The starting design is a 90-residue minibinder that lays two helices against its target, a DUF5348 domain-containing protein from Thermoproteaceae.

Target: MRIKLIRAEGGWGYYALPSSPDNPYRPIEVVVRAGDRLYRLETWAYYEDGAWAIALPLNAEEVELIYLR

Starting binder: MSLEEIKRNVSEYLDRLERALGEEAGTVEVTYTEDGVEKTRTLKEALEIARREAEKMEGSEASIAAFFRLLQQFSFAAQQFLRERERRQQ

Backbone model:
């Protein structure tokens, strides 16, 4: 599933989820692909500007969301 | 989810981080951006800031979002340190 950048600041990108997350405002484990790199980290889904967003330490315009638990 | 539940979740997470980091939190620095301004603090100071900001967090979308944008920067720095510490011990 591909997700798009909605905001970038200070080396961080914020990506819109397509729907409400199961675990909003709690630590969630995510795996994303940007190009040929994989990123695994703990982050949060929070609501901003009409969408649920997650924060990632990258600013690619679009990433592939592989795993979100 | 209510604001009080959000604050409880954050508090529990911060307790977990402090326990995992231990005394080393005072020796690790995080550089982060807040309102376009770059700042550097120790992780210990950053976690103290996170607790104060969580207490001040209001139920508005903007207040909650600003808080989590801040918290994620501290959390990521802690995660990187903990991973590196584990690698050194192997």
């Amino acid at each position: 599933m591909r997700i798009k950048l909605i905001r970038a600041e200070g080396g961080w990108g914020y990506y819109a989820l397509p729907s409400s997350p199961d675990n909003p405002y709690r630590p969630i484990e995510v795996v994303v692909r940007a190009g040929d790199r994989l990123y695994r980290l703990e982050t949060w889904a929070y609501y901003e500007d009409g969408a649920w967003a997650i924060a990632l330490p990258l600013n690619a315009e679009e990433v592939e969301l592989i795993y979100l638990r | 989810m209510s604001l009080e539940e959000i604050k409880r979740n954050v508090s529990e997470y911060l307790d977990r981080l402090e326990r995992a980091l231990g005394e080393e939190a005072g020796t690790v620095e995080v550089t982060y951006t807040e309102d376009g301004v770059e700042k550097t603090r120790t992780l210990k100071e950053a976690l103290e800031i996170a607790r104060r900001e969580a207490e001040k967090m209001e139920g508005s979308e903007a207040s909650i979002a600003a808080f989590f944008r801040l918290l994620q920067q501290f959390s990521f720095a802690a995660q990187q340190f903990l991973r590196e510490r584990e690698r050194r011990q192997q």

The binder's helix 4 supplies most of the interface, running across target strands that carry W12, Y14, L41, E42, W44 and Y46. Helix 1 meets a target loop at Y25, R26 and P27. All structures and binding outcomes here are computed, and none has been measured. Each variant makes one edit to the baseline, the best binder so far.

## L71R

Does L71R make a worse binder than the baseline? Yes, it is predicted to bind worse. L71, on helix 4, rests against the target's W44, while arginine finds no lasting partner. Helix 1 gains contacts, but these apparently cannot replace a hydrophobic side chain against the tryptophan.

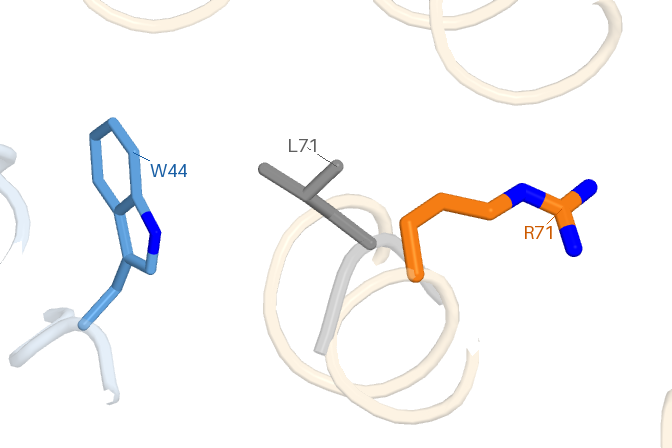
L71R beside target W44, with the old side chain gray, the new one orange and target residues blue. Only one of the repeated predictions is pictured each time, with dashes for its possible hydrogen bonds; a bond that most other predictions lack is treated as absent in the text.

## F76L

What happens to affinity with F76L? Predicted affinity falls. The helix 4 phenylalanine touches target W12, L41 and P57. Leucine keeps W12 and P57 but loses L41, suggesting that it covers this hydrophobic patch less fully.

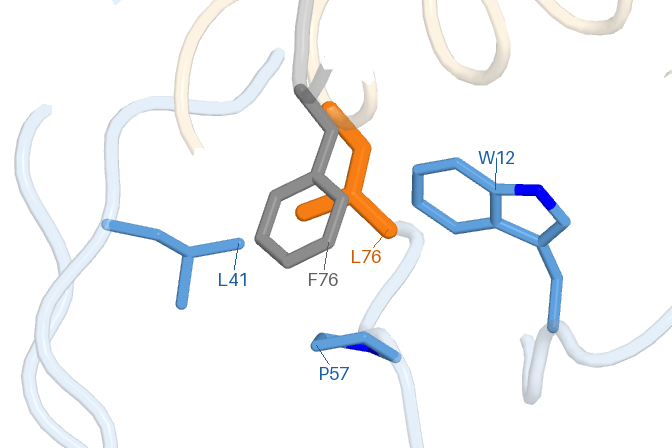
F76L with target W12, L41 and P57.

## F76Y

Is binding preserved with F76Y? In the prediction it is preserved and improved, and this variant becomes the baseline. Tyrosine keeps an aromatic ring against target W12, L41 and P57. No hydrogen bond appears for its hydroxyl, so the contacts leave the gain unexplained.

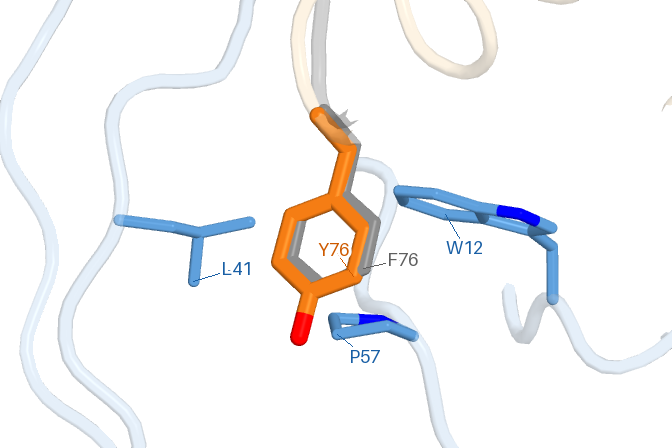
F76Y with target W12, L41 and P57.

## S75D

Is S75D enhancing, neutral or detrimental? It is computed to be strongly detrimental. The helix 4 serine sits against target W44, whereas aspartate only grazes W44 and E42. The binder's Q72 and Q79 also lose contacts with those residues. A negative charge near E42 may be part of the cost.

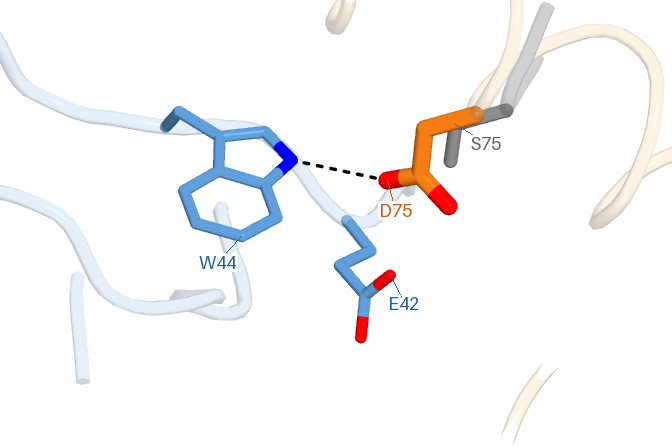
S75D with target E42 and W44.

## R16S

Does the binder do worse with R16S? Yes, modelled binding is weaker. R16, on helix 1, only brushes target P27 and E42, and serine holds no contact at all. Even a loosely placed positive charge may help near E42.

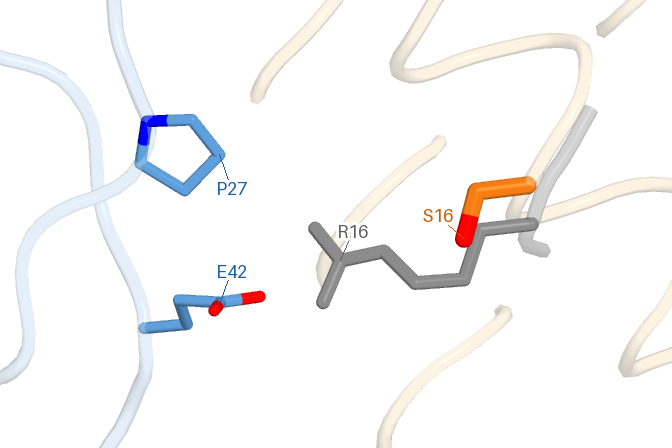
R16S with target P27 and E42.

## Y76M

How does affinity respond to Y76M? Predicted affinity falls sharply. Methionine keeps target W12 but trades L41 and P57 for Y14 and A55, and the binder shifts on the target. A flexible chain seems a poor substitute for the ring as an anchor.

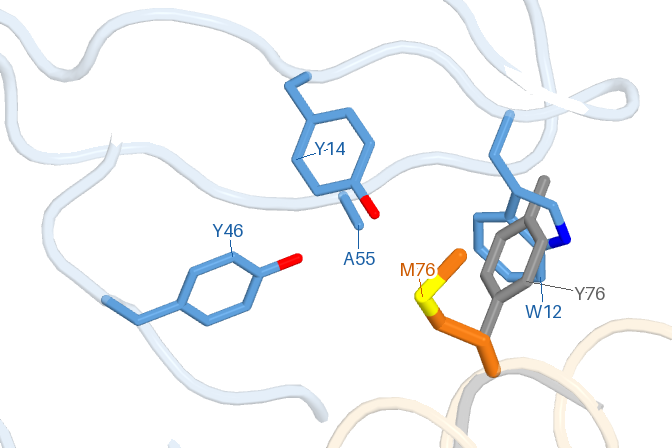
Y76M with target W12, Y14, Y46 and A55, the old binder laid onto the new pose.

## E29R

Does binding survive E29R? Yes, it is predicted to be essentially preserved, and the baseline stays. Neither side chain at this position on the binder's first strand makes steady contact with the target, which probably explains why reversing the charge matters so little.

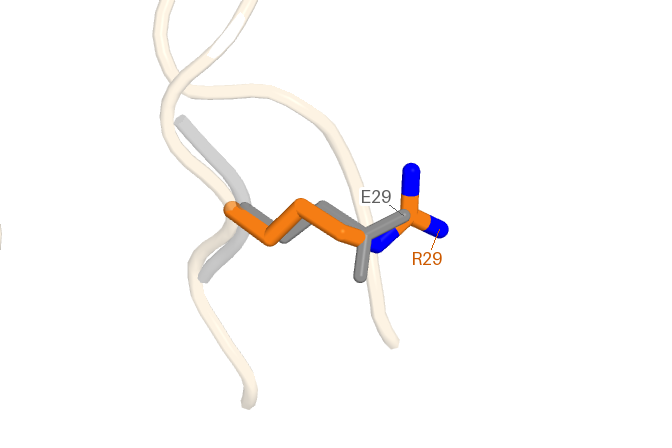
E29R, with no target residue close enough to be drawn.

## Q79Y

Does Q79Y help, hurt or make no difference? It hurts predicted binding badly. Q79, on helix 4, lies against target E42 and hydrogen-bonds to its backbone. With tyrosine, the binder cannot be placed reliably. Losing the amide and adding a bulky ring are both plausible causes.

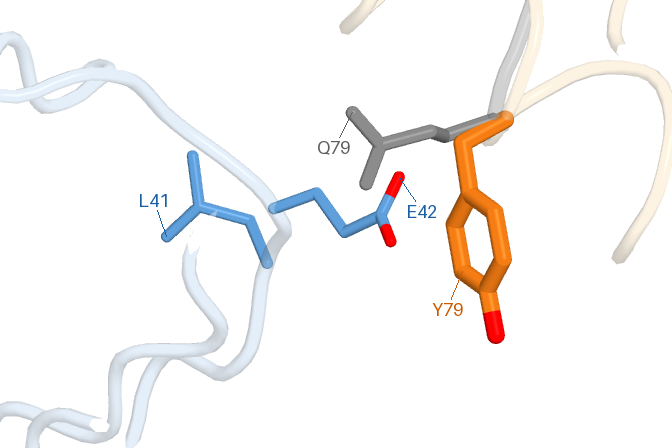
Q79Y with target L41 and E42, the variant laid onto the earlier design's pose.

## N9W

Is the N9W variant a worse binder than the baseline? No, it is predicted to bind better, and the edit is carried forward. In the baseline, this helix 1 asparagine touches and hydrogen-bonds to target R26. Tryptophan gives up the bond but lies against both Y25 and R26, and the binder's M1 gains contact with target P24 and Y25. Broader coverage of the loop appears to outweigh the lost bond.

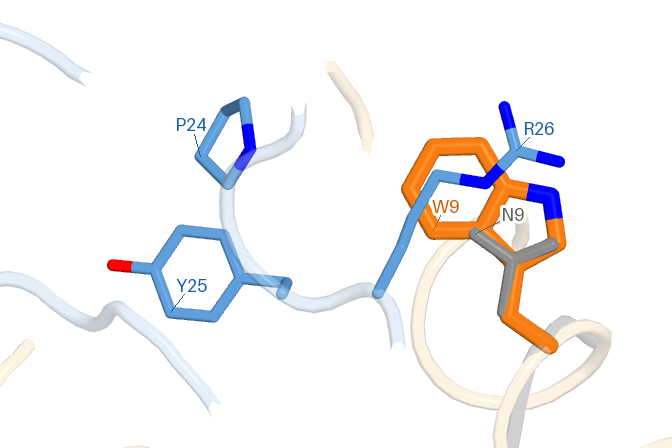
N9W with target P24, Y25 and R26.

## S75Y

What does S75Y do to affinity? Computed affinity drops steeply. Tyrosine leaves serine's partner, target W44, to touch P27 and E42 and hydrogen-bond to E42. Meanwhile, the binder's R16 loses the salt bridge to E42 that it makes in this baseline. Together with S75D, this suggests a site with little room beyond serine.

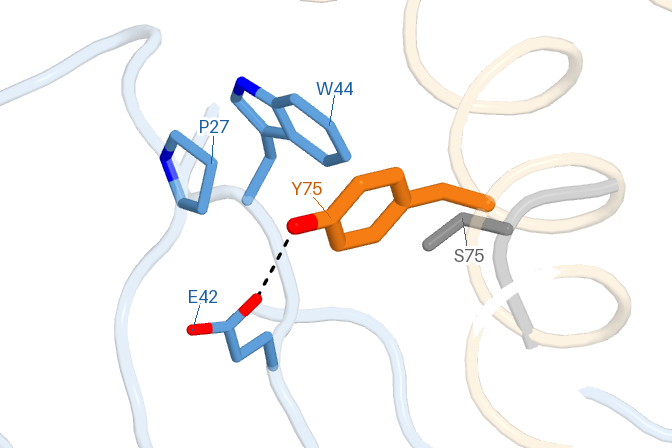
S75Y with target P27, E42 and W44.

## W9V

Is binding preserved with W9V? No, the prediction is that it is reduced. Valine still touches target R26 but loses Y25, and the binder's M1 loses target P24. This supports the idea that a broad side chain helps by spanning the loop.

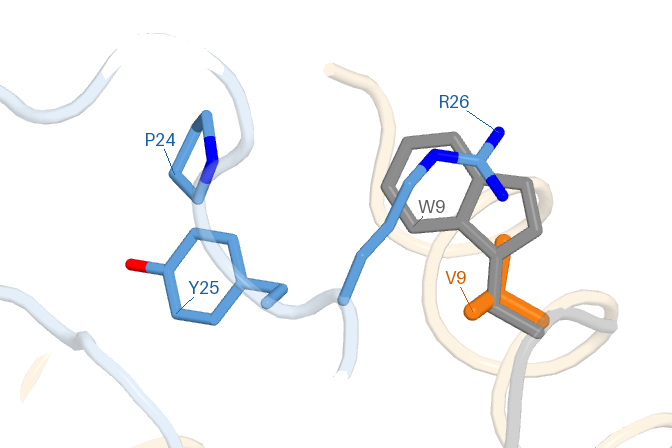
W9V with target P24, Y25 and R26.

## Y76V

Is the effect of Y76V enhancing, neutral or detrimental? It is predicted to be highly detrimental, with no dependable arrangement of the complex. Short, branched valine probably cannot span target W12, L41 and P57 as tyrosine does, and it is also less suited to a helix.

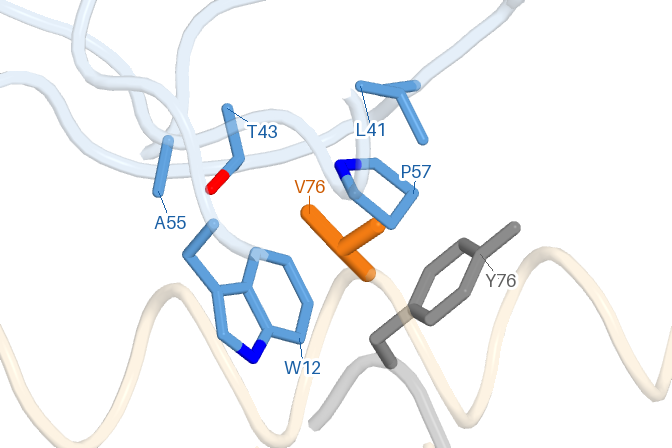
Y76V with target W12, L41, T43, A55 and P57.

## R83K

Does R83K leave the binder worse off? Yes, it is expected to bind far worse. Arginine and lysine both hydrogen-bond from helix 4 to the backbone of target R40, so the contacts do not explain the drop. Keeping the positive charge is apparently not enough.

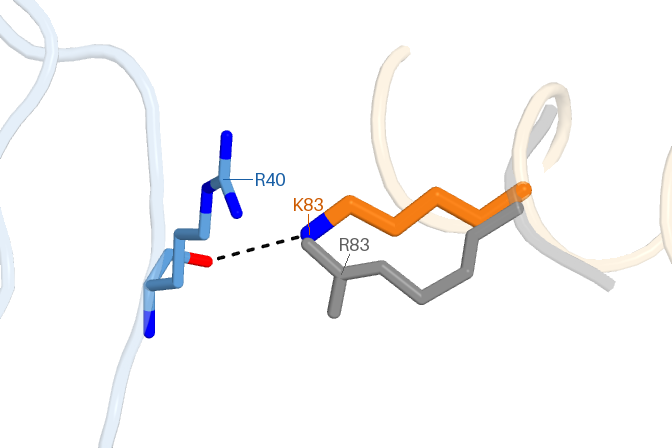
R83K with target R40.

## M1V

What happens to affinity when M1V is introduced? Predicted affinity rises, making this variant the baseline. At the binder's N-terminus, methionine touches target P24 and Y25, while valine keeps only Y25. Elsewhere, the binder's W9 reaches target N23, and its F68 and R69 gain hydrogen bonds to target Y46 and Y14, respectively. Binder E61 and A65 lose contacts. The benefit may come from a subtle resettling of the interface.

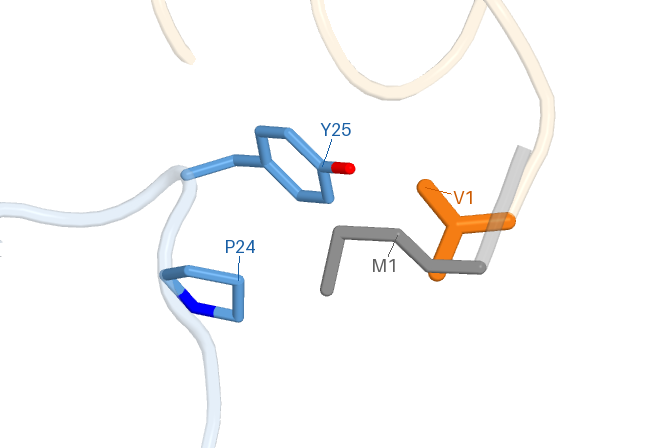
M1V with target P24 and Y25.

## Y76E

Does binding hold up with Y76E? No, modelled binding is greatly reduced, and the binder's position becomes uncertain. Glutamate would bring a charge to the hydrophobic patch of target W12, L41 and P57, likely paying to shed water while losing the ring's contacts.

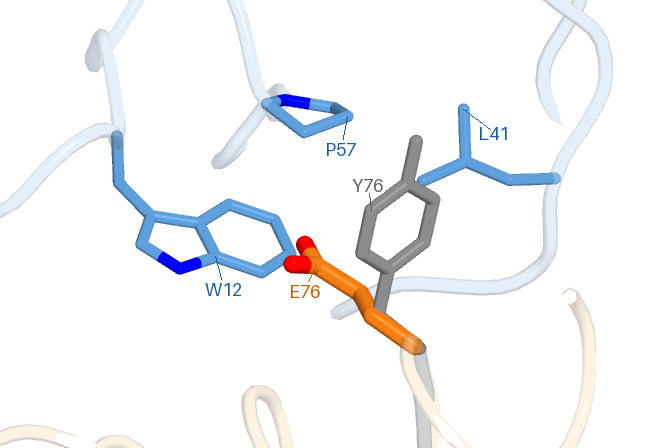
Y76E with target W12, L41 and P57, the variant laid onto the earlier design's pose.

## R83Y

Is R83Y helpful, neutral or harmful? It is computed to be very harmful, and no trustworthy placement emerges. Tyrosine may be unable to reproduce arginine's hydrogen bond to the backbone of target R40. Since lysine keeps that bond and also fares badly, arginine's particular shape or bonding geometry may matter.

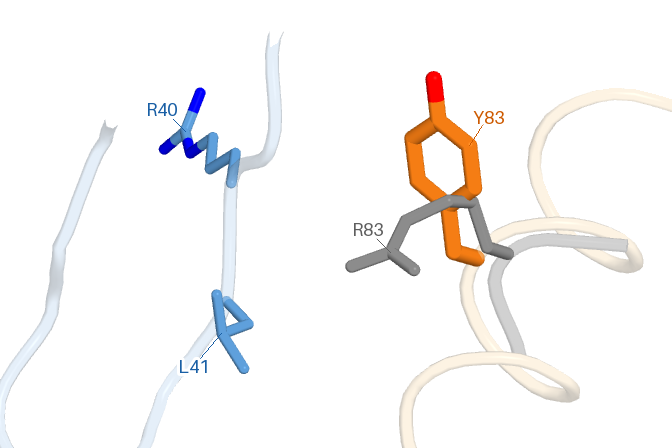
R83Y with target R40 and L41, the variant laid onto the earlier design's pose.

## What this target wants

The best design carries M1V+N9W+F76Y. It is predicted to bind far better than the start, with a confidently modelled interface.

Final binder: VSLEEIKRWVSEYLDRLERALGEEAGTVEVTYTEDGVEKTRTLKEALEIARREAEKMEGSEASIAAFFRLLQQFSYAAQQFLRERERRQQ

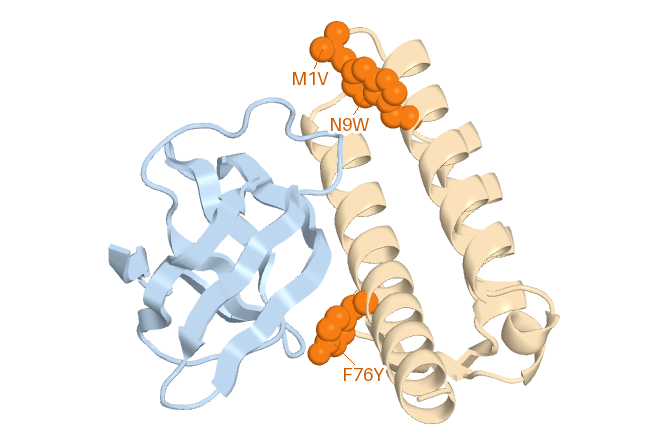
The final complex, with the target pale blue, the binder pale orange and side chains that differ from the start as orange spheres.

On helix 4, the predictions favor an aromatic ring at 76, preferably tyrosine, over the target's W12, L41 and P57. They favor hydrophobic L71 and small S75 against target W44, and Q79 and R83 to hydrogen-bond to the backbone of target E42 and R40. The binder's F68, R69 and Q72 also make extensive contact around target Y14, W44 and Y46, though no edit tests them.

Toward the N-terminus, the predictions favor a broad tryptophan at 9 across the target's N23, Y25 and R26, valine at 1 beside target Y25, and arginine at 16 to pair with target E42.

They argue against non-aromatic residues at 76, charge at 71, acid or bulk at 75, a large ring at 79, a small side chain at 9 or 16, and replacing R83, even with lysine.